Nanobody design against a VOC family protein from Demequina

Target sequence: MDATAVACFSTDSVADAKEFYAGTLGIDVSELATGTLVLNLAGGSHVFIYEKEDHAASNYTTLILAVADVRATVRDLASKGVQMAPLPGTDDEGVAQDEDMPPTAWFTDPAGNWVAIGEMPGVA

Starting nanobody, numbered sequentially along the chain: QVQLVESGGGSVQAGGSLRLSCAASGTTLSDADTGWFRQAPGKEREGVAALLKDGYRTYYADSVKGRFTVSLDNAKNTVYLQMNSLKPEDTALYYCAARRTYKGLVFRPKDYDYWGQGTQVTVSA

Structure prediction before any mutation:
Amino acid sequence: MDATAVACFSTDSVADAKEFYAGTLGIDVSELATGTLVLNLAGGSHVFIYEKEDHAASNYTTLILAVADVRATVRDLASKGVQMAPLPGTDDEGVAQDEDMPPTAWFTDPAGNWVAIGEMPGVA
Amino acid sequence: QVQLVESGGGSVQAGGSLRLSCAASGTTLSDADTGWFRQAPGKEREGVAALLKDGYRTYYADSVKGRFTVSLDNAKNTVYLQMNSLKPEDTALYYCAARRTYKGLVFRPKDYDYWGQGTQVTVSA
């Protein structure tokens, strides 16, 4: 199979997703003719978010965003009204870190999808 | 039966101060996220201040930062909104809201399960 990959997941409202990913997270977005939201990420990566009437968020991480500095990103998102989930193993900023795991934090988008931010050496 | 009751609204001149109270029954506010929202005539309900269930993380809308402070009195199961340096633009119906489940957005009204009836704040020039 000679292919490239595009990740995708659903939302219950593309309008709400656009306000969040573009307005709050500051990610460059575009829309397909079908109304699917496209996240245009660094390195030419794309993520598709499509509207689904019977959307049901999963309990696993749907999207991981690799960032240079998780703690700086957490503080920036907090200033914009995004709180990190207080999960087991996270500190008072919601960041998990140990000798085998670089800093990682989790939050939900408006549709309840789990999104993580992580420092991922070797991922550009 | 969760019930939130706001009080402390009223009329003040610009530059004045008010303290709003949100007394809760049927839930313990130290185990909940609590948000203050406001709605001016002809506008959508907007987030003003929030206190997370961890008891120390607070969030403020840019328009009120430095002027408003949210706090919790555990003994009275009551959240306060101290409003200083009030402006005519702060005139609105102020609501207390609470939720017991985690949601990533702090100021999204749809993410709050319990709402008070509101208390009016009017700031005259």

All structures and outcomes here were computed rather than measured, with each mutation's effect inferred from how a model scored the predicted interface.

Round 1. Asp33→Asn in CDR1 and Gly104→Ile in CDR3 were made on the starting design, the first template. Asp33 had hydrogen-bonded to the target's Gln83, while Gly104 paired backbone to backbone with Gln83 and bonded to Thr108. The variant ranked far lower and had no reliable placement. A backbone held so close to the target may leave little room for isoleucine, though the lost charge at 33 could also have mattered.

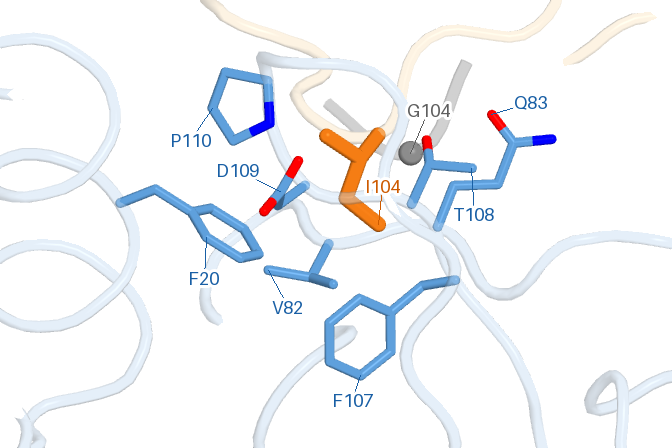
Gly104→Ile near target Phe20, Gln83 and Thr108, with the old side chain gray, the new one orange and target residues blue. Throughout, dashed lines are the polar contacts of just the one model drawn; the text follows the consensus of the predictions, so the two can differ.

Round 2. Leu52→His in CDR2 came with Gly104→Gln and Val106→Asn in CDR3. Leu52 had rested against the target's Gln83, and Val106 touched Gln83 and made a backbone hydrogen bond with Gly81. This design was far inferior by the score, and its position on the target was uncertain. Crowding at 104 or the loss of nonpolar packing could have been responsible.

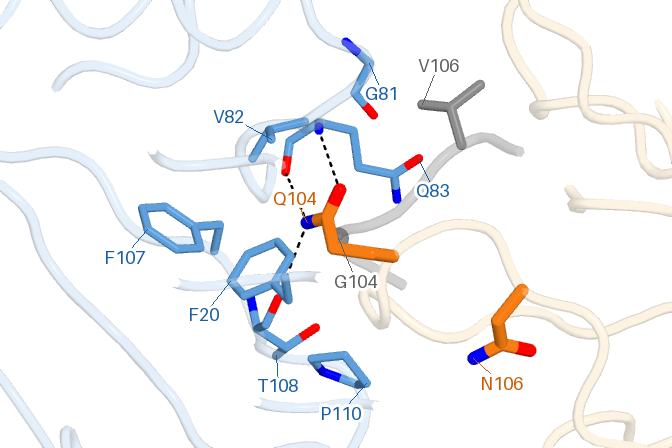
Gly104→Gln and Val106→Asn near target Gly81, Val82 and Gln83.

Round 3. The mutations were Leu52→Thr, Tyr102→Trp and Gly104→Val. Tyr102 had lain across the target's Gln83–Pro86 loop and the strand residues Thr108 and Trp114, hydrogen-bonding to the backbones of Gln83 and Thr108. The result scored below the template. Trp102 kept much of the packing but lost those bonds and the Trp114 contact, and Thr52 only grazed Gln83. Val104 kept its backbone pairing and met the target's Phe20, Phe107 and Thr108, while binder Leu105 and Arg108 stopped packing against Pro110. Added bulk apparently did not repay these losses.

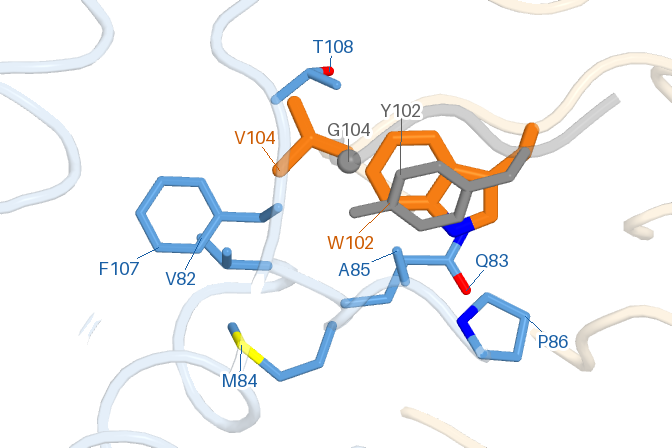
Tyr102→Trp and Gly104→Val beside target Gln83–Pro86, Phe107 and Thr108.

Round 4. Asp33→Tyr, Tyr102→Gln and Gly104→Ile replaced residues that all hydrogen-bonded to the target's Gln83. Binding was predicted to be much weaker, and no dependable complex emerged. Glutamine lacks tyrosine's broad, flat packing surface, and the larger residues at 33 and 104 may have obstructed the approach.

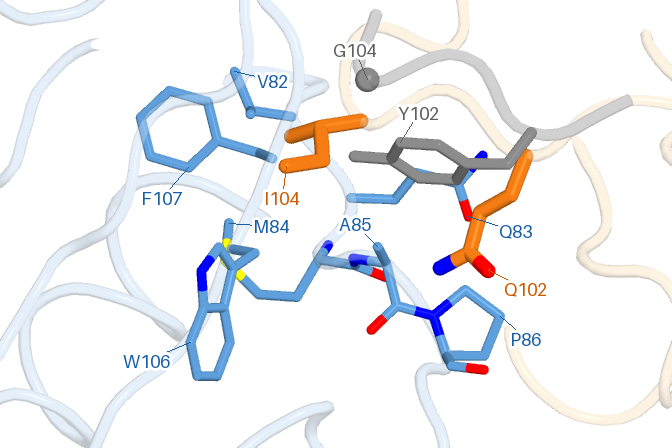
Tyr102→Gln and Gly104→Ile, overlaid on the earlier design's pose, near target Val82–Pro86 and Phe107.

Round 5. Leu52→Arg and Tyr102→Ser were combined with Lys103→Pro, at a CDR3 position whose backbone had hydrogen-bonded to the target's Gln83. The combination fell far below the template, and the model could not place it with confidence. Serine would leave most of the tyrosine's space empty, while proline removes a backbone NH and restricts the loop's shape. Either could explain the drop, as could the arginine.

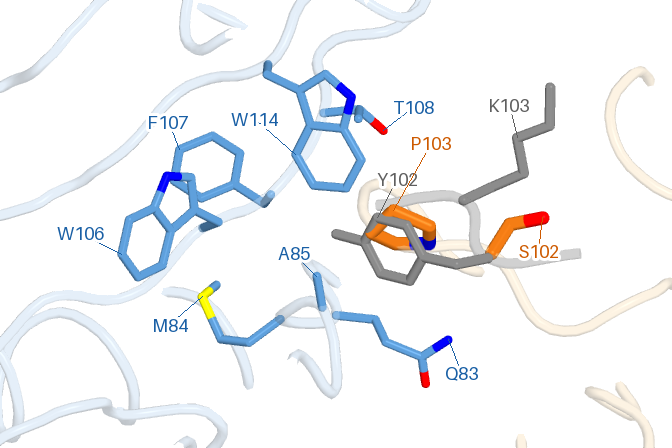
Tyr102→Ser and Lys103→Pro near target Gln83, Ala85, Thr108 and Trp114.

Round 6. Gly104→Asp and Leu105→Trp altered neighbors in CDR3, where Leu105 had made hydrophobic contact with the target's Phe20 and Pro110. The pair was predicted to be very harmful and left the docking unresolved. Aspartate may have put a charge in a tight, partly nonpolar space, and tryptophan may have been too large for leucine's site.

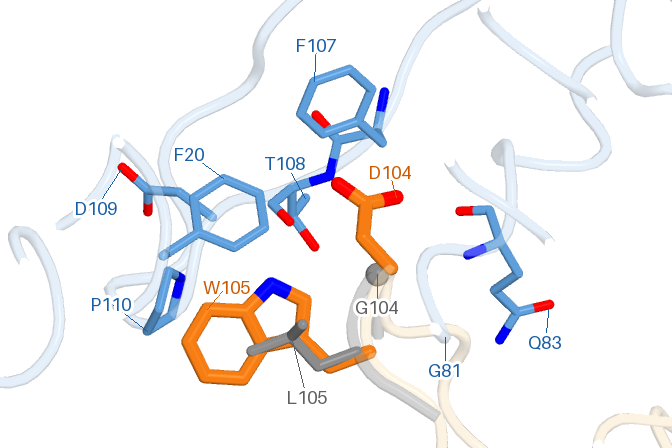
Leu105→Trp and Gly104→Asp, overlaid on the earlier design's pose, near target Phe20, Thr108 and Pro110.

Round 7. Tyr102→Ser and Gly104→Met changed the residues that hydrogen-bonded to both Gln83 and Thr108 of the target. The variant ranked much lower, with no trustworthy binding mode. Methionine, projecting from a different point on the loop, probably could not make up for the missing aromatic ring.

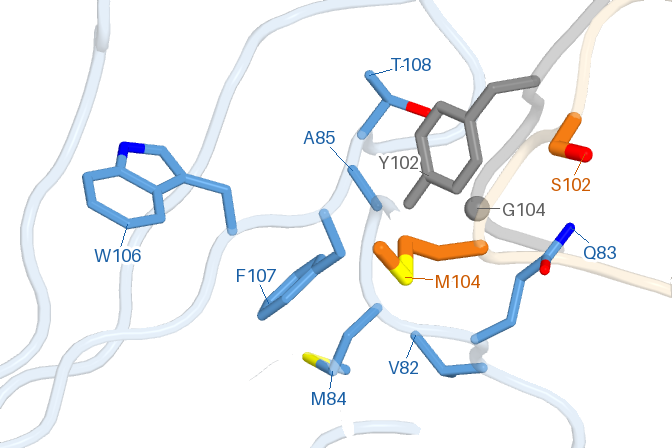
Tyr102→Ser and Gly104→Met, overlaid on the earlier design's pose, near target Gln83, Ala85, Phe107 and Thr108.

Round 8. Tyr56→Leu and Arg57→Phe were both in CDR2. Tyr56 had leaned on the target's Asp92, and Arg57 had hydrogen-bonded to the backbone of Met84. The design was predicted to bind far more weakly. Leu56 made no consistent contact, Phe57 took over the packing on Asp92, and binder Asp33, Lys103 and Val106 lost contacts with Gln83. Greasy side chains seemed a poor match for this acidic target loop.

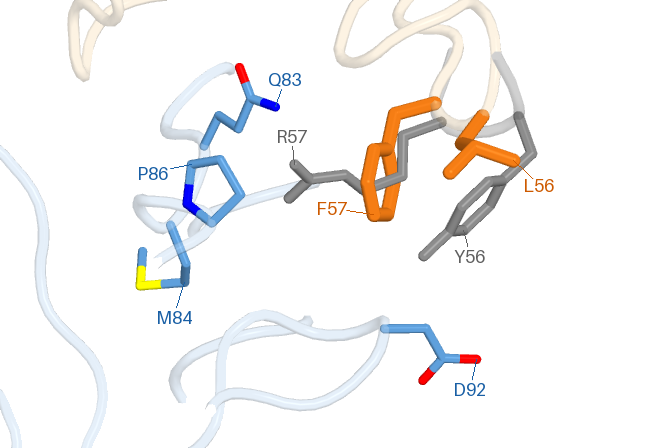
Arg57→Phe and Tyr56→Leu near target Gln83, Met84, Pro86 and Asp92.

Round 9. Tyr102→Leu was paired with Arg108→Gln. Binder Arg108, in CDR3, had formed a salt bridge with the target's helical Asp16 and had both packed against and hydrogen-bonded to Pro110. The score dropped far below the template's, and the modelled complex was unreliable. Leucine has no hydroxyl and glutamine no charge, so polar anchors were probably lost at separate sites.

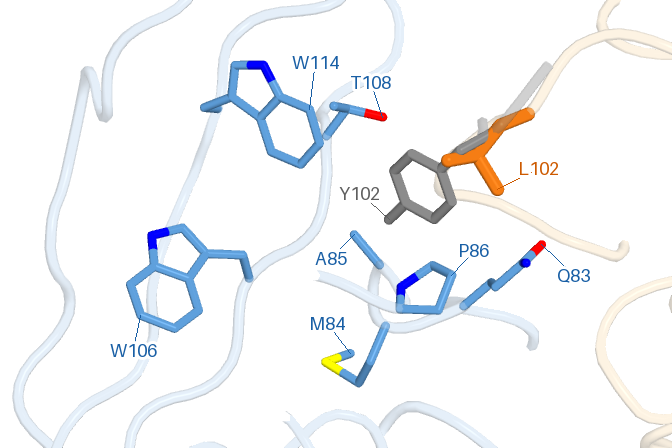
Tyr102→Leu near target Gln83–Pro86, Thr108 and Trp114.

Round 10. Tyr56→Ser removed the ring beside the target's Asp92, and Gly104→Pro changed the residue paired with Gln83. The variant was inferior by the score. Ser56 made no lasting contact. Pro104 kept a backbone bond to Gln83 and packed against Thr108, but binder Tyr102 lost its bond to Thr108, Arg57 its bond to Met84, and Tyr59 its packing on Gln83. The compact proline seemed to fit, perhaps at the price of shifting its neighbors.

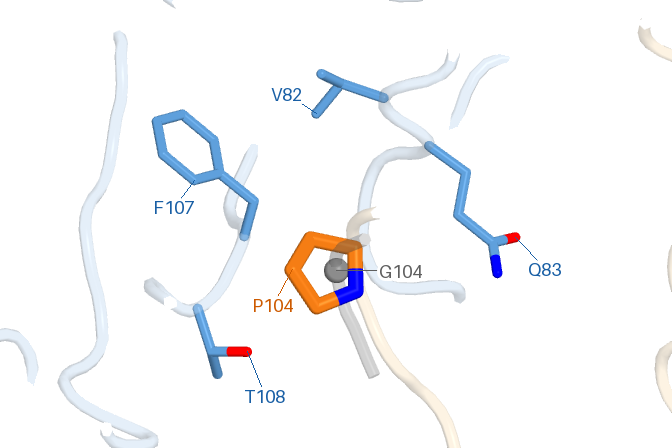
Gly104→Pro beside target Val82, Gln83, Phe107 and Thr108.

Round 11. Tyr56→Gln and Gly104→Asn put amides at the positions facing the target's Asp92 and Gln83, respectively. They were predicted to be strongly harmful together, and the nanobody found no convincing position. Even a neutral polar group may have been hard to bury at 104, although the lost ring at 56 could have contributed.

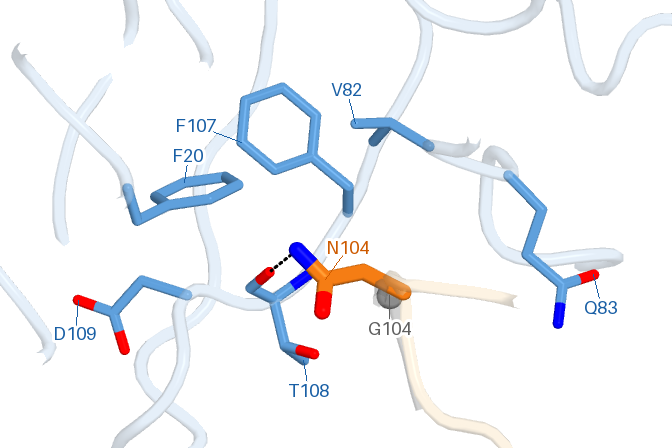
Gly104→Asn near target Phe20, Gln83, Phe107 and Thr108.

Round 12. Leu52→Asp and Tyr56→Arg replaced CDR2 residues that had packed against the target's Gln83 and Asp92, respectively. The design ranked higher and became the template, carrying both mutations forward. Asp52 still touched Gln83, Arg56 hydrogen-bonded to the backbone of Asp91, and binder Arg99 gained a bond to Gln83. These gains came despite the loss of Arg57's bond to Met84 and of Gln83 contacts from Lys103 and Val106. A long, positive hydrogen-bond donor plausibly suited the acidic loop, but neither mutation was tested alone.

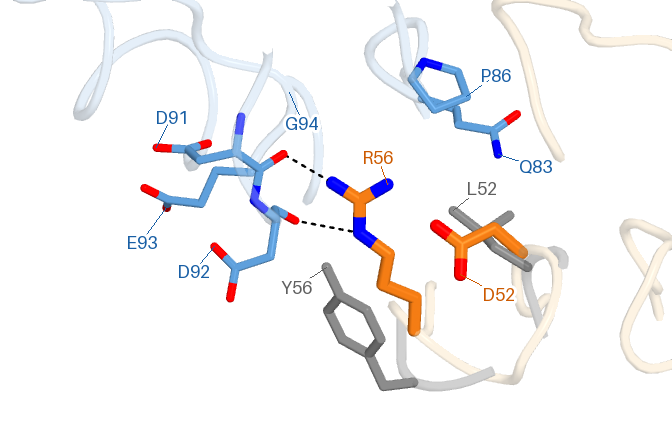
Tyr56→Arg and Leu52→Asp near target Gln83, Pro86, Asp91 and Asp92.

Round 13. Arg56→Pro, Tyr59→His and Gly104→Asp were made on the new template. Arg56 had bonded to the target's Asp91, and Tyr59 in CDR2 had rested on Ala78 and Gln83. The variant scored far lower and could not be docked reliably. Proline cannot donate arginine's hydrogen bond, and aspartate at 104 again accompanied a steep fall, though the individual effects were inseparable.

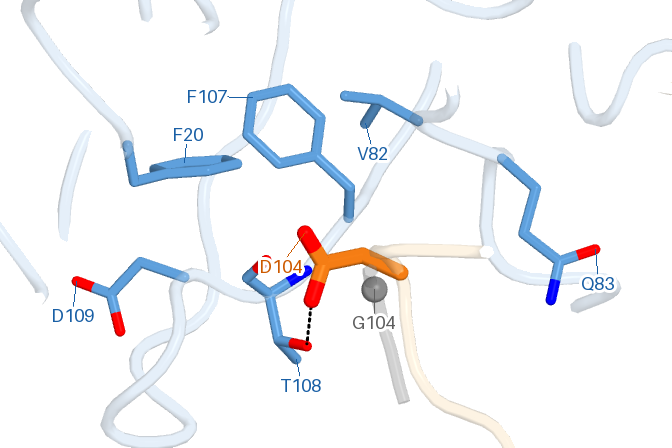
Gly104→Asp near target Phe20, Gln83, Thr108 and Asp109.

Round 14. Arg56→Lys kept the positive charge at the target's Asp91 contact, and Tyr102→His kept a ring against Gln83–Pro86. Predicted binding was much weaker. Lys56 had no stable partner. His102 hydrogen-bonded to Gln83 and Thr108 and still touched Ala85 and Trp114, but no longer covered Met84 or Pro86, and binder Leu105 left Pro110. Charge alone at 56, or a smaller ring at 102, may not have been enough.

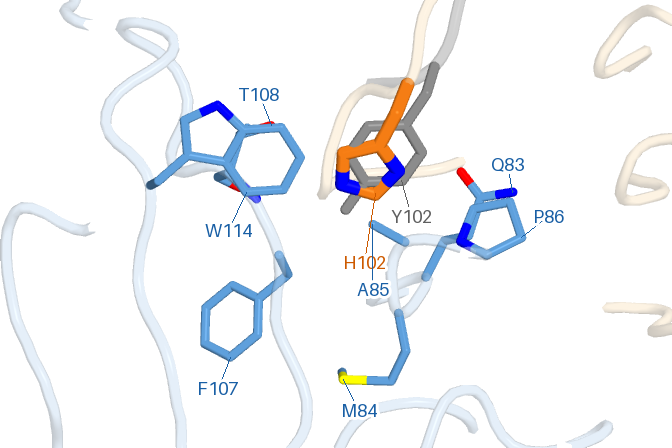
Tyr102→His beside target Gln83–Pro86, Thr108 and Trp114.

Round 15. The mutations were Arg57→Gly, Val106→Pro and Arg108→Lys. In this template Arg57 only brushed the target, Val106 paired with the backbone of Gly81, and Arg108 engaged Asp16 and Pro110. The design was far inferior by the score, with no well-defined pose. Proline's missing NH could have broken the Gly81 pairing, and lysine may not have spanned both of arginine's partners.

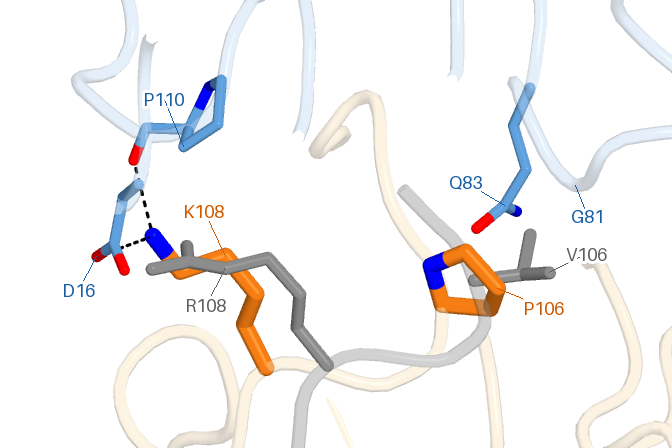
Arg108→Lys and Val106→Pro near target Asp16, Gly81, Gln83 and Pro110.

Round 16. Asp52→Pro, Thr58→Ser and Gly104→Ala were combined. Asp52 had touched the target's Gln83, Thr58 in CDR2 had no regular contact, and Gly104 bonded to Gln83 and Thr108. The variant scored above the template, and all three mutations were kept. Pro52 packed against Gln83, Ser58 still had no steady partner, and Ala104 retained the Gln83 pairing but not the Thr108 bond. Binder Tyr102 traded its Thr108 bond for one to Ala85, Arg56 reached Pro86, and Lys103 regained its Gln83 bond, while Arg99 lost Gln83 and Leu105 lost Pro110. A methyl group was apparently small enough for 104, and proline may have steadied CDR2, but the contacts did not show which mutation helped.

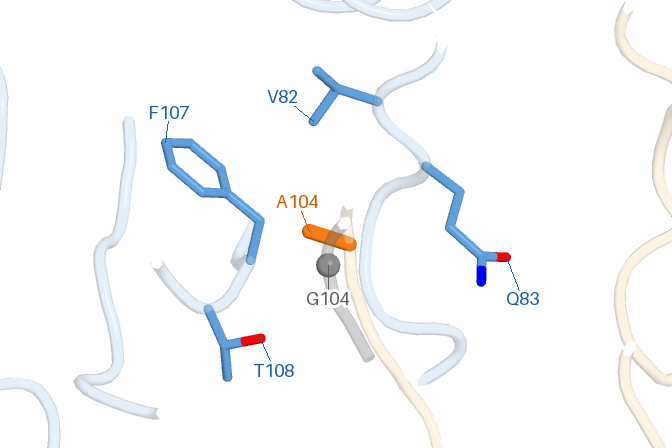
Gly104→Ala beside target Val82, Gln83, Phe107 and Thr108.

The best design came from round 16 and carried Leu52→Pro, Tyr56→Arg, Thr58→Ser and Gly104→Ala. It ranked far above the start and had a confidently predicted interface.

Final sequence: QVQLVESGGGSVQAGGSLRLSCAASGTTLSDADTGWFRQAPGKEREGVAALPKDGRRSYYADSVKGRFTVSLDNAKNTVYLQMNSLKPEDTALYYCAARRTYKALVFRPKDYDYWGQGTQVTVSA

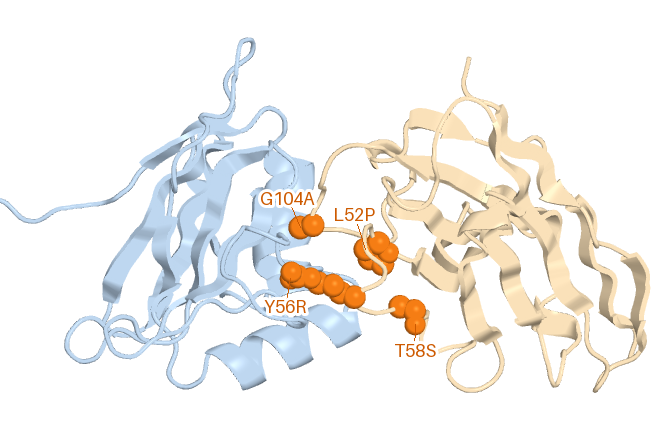
The final complex, with the target pale blue, the binder pale orange and side chains that differ from the start shown as orange spheres.

The predictions favored a binder built around the target's Gly81–Pro86 loop, especially Gln83. Binder positions 103, 104 and 106 supplied backbone hydrogen bonds there, supported by Asp33 and by packing from Pro52 and Tyr59. Position 104 appeared to need glycine or alanine, and position 102 a tyrosine, whose ring covered the loop and the target's Trp114 while its hydrogen bonds held the loop's backbone. Arginine was favored at 56, where it finally engaged the target's Pro86 and Thr90–Asp92. At the other edge, binder Leu105 covered Phe20, and Arg108 and Lys110 formed salt bridges with Asp16.

The predictions argued against anything larger than alanine at 104, replacing Tyr102, proline at 103 or 106, and lysine or uncharged substitutes for the arginines at 56 and 108. Every round changed several residues at once, so these preferences remain inferences, best supported at the repeatedly varied positions 102 and 104.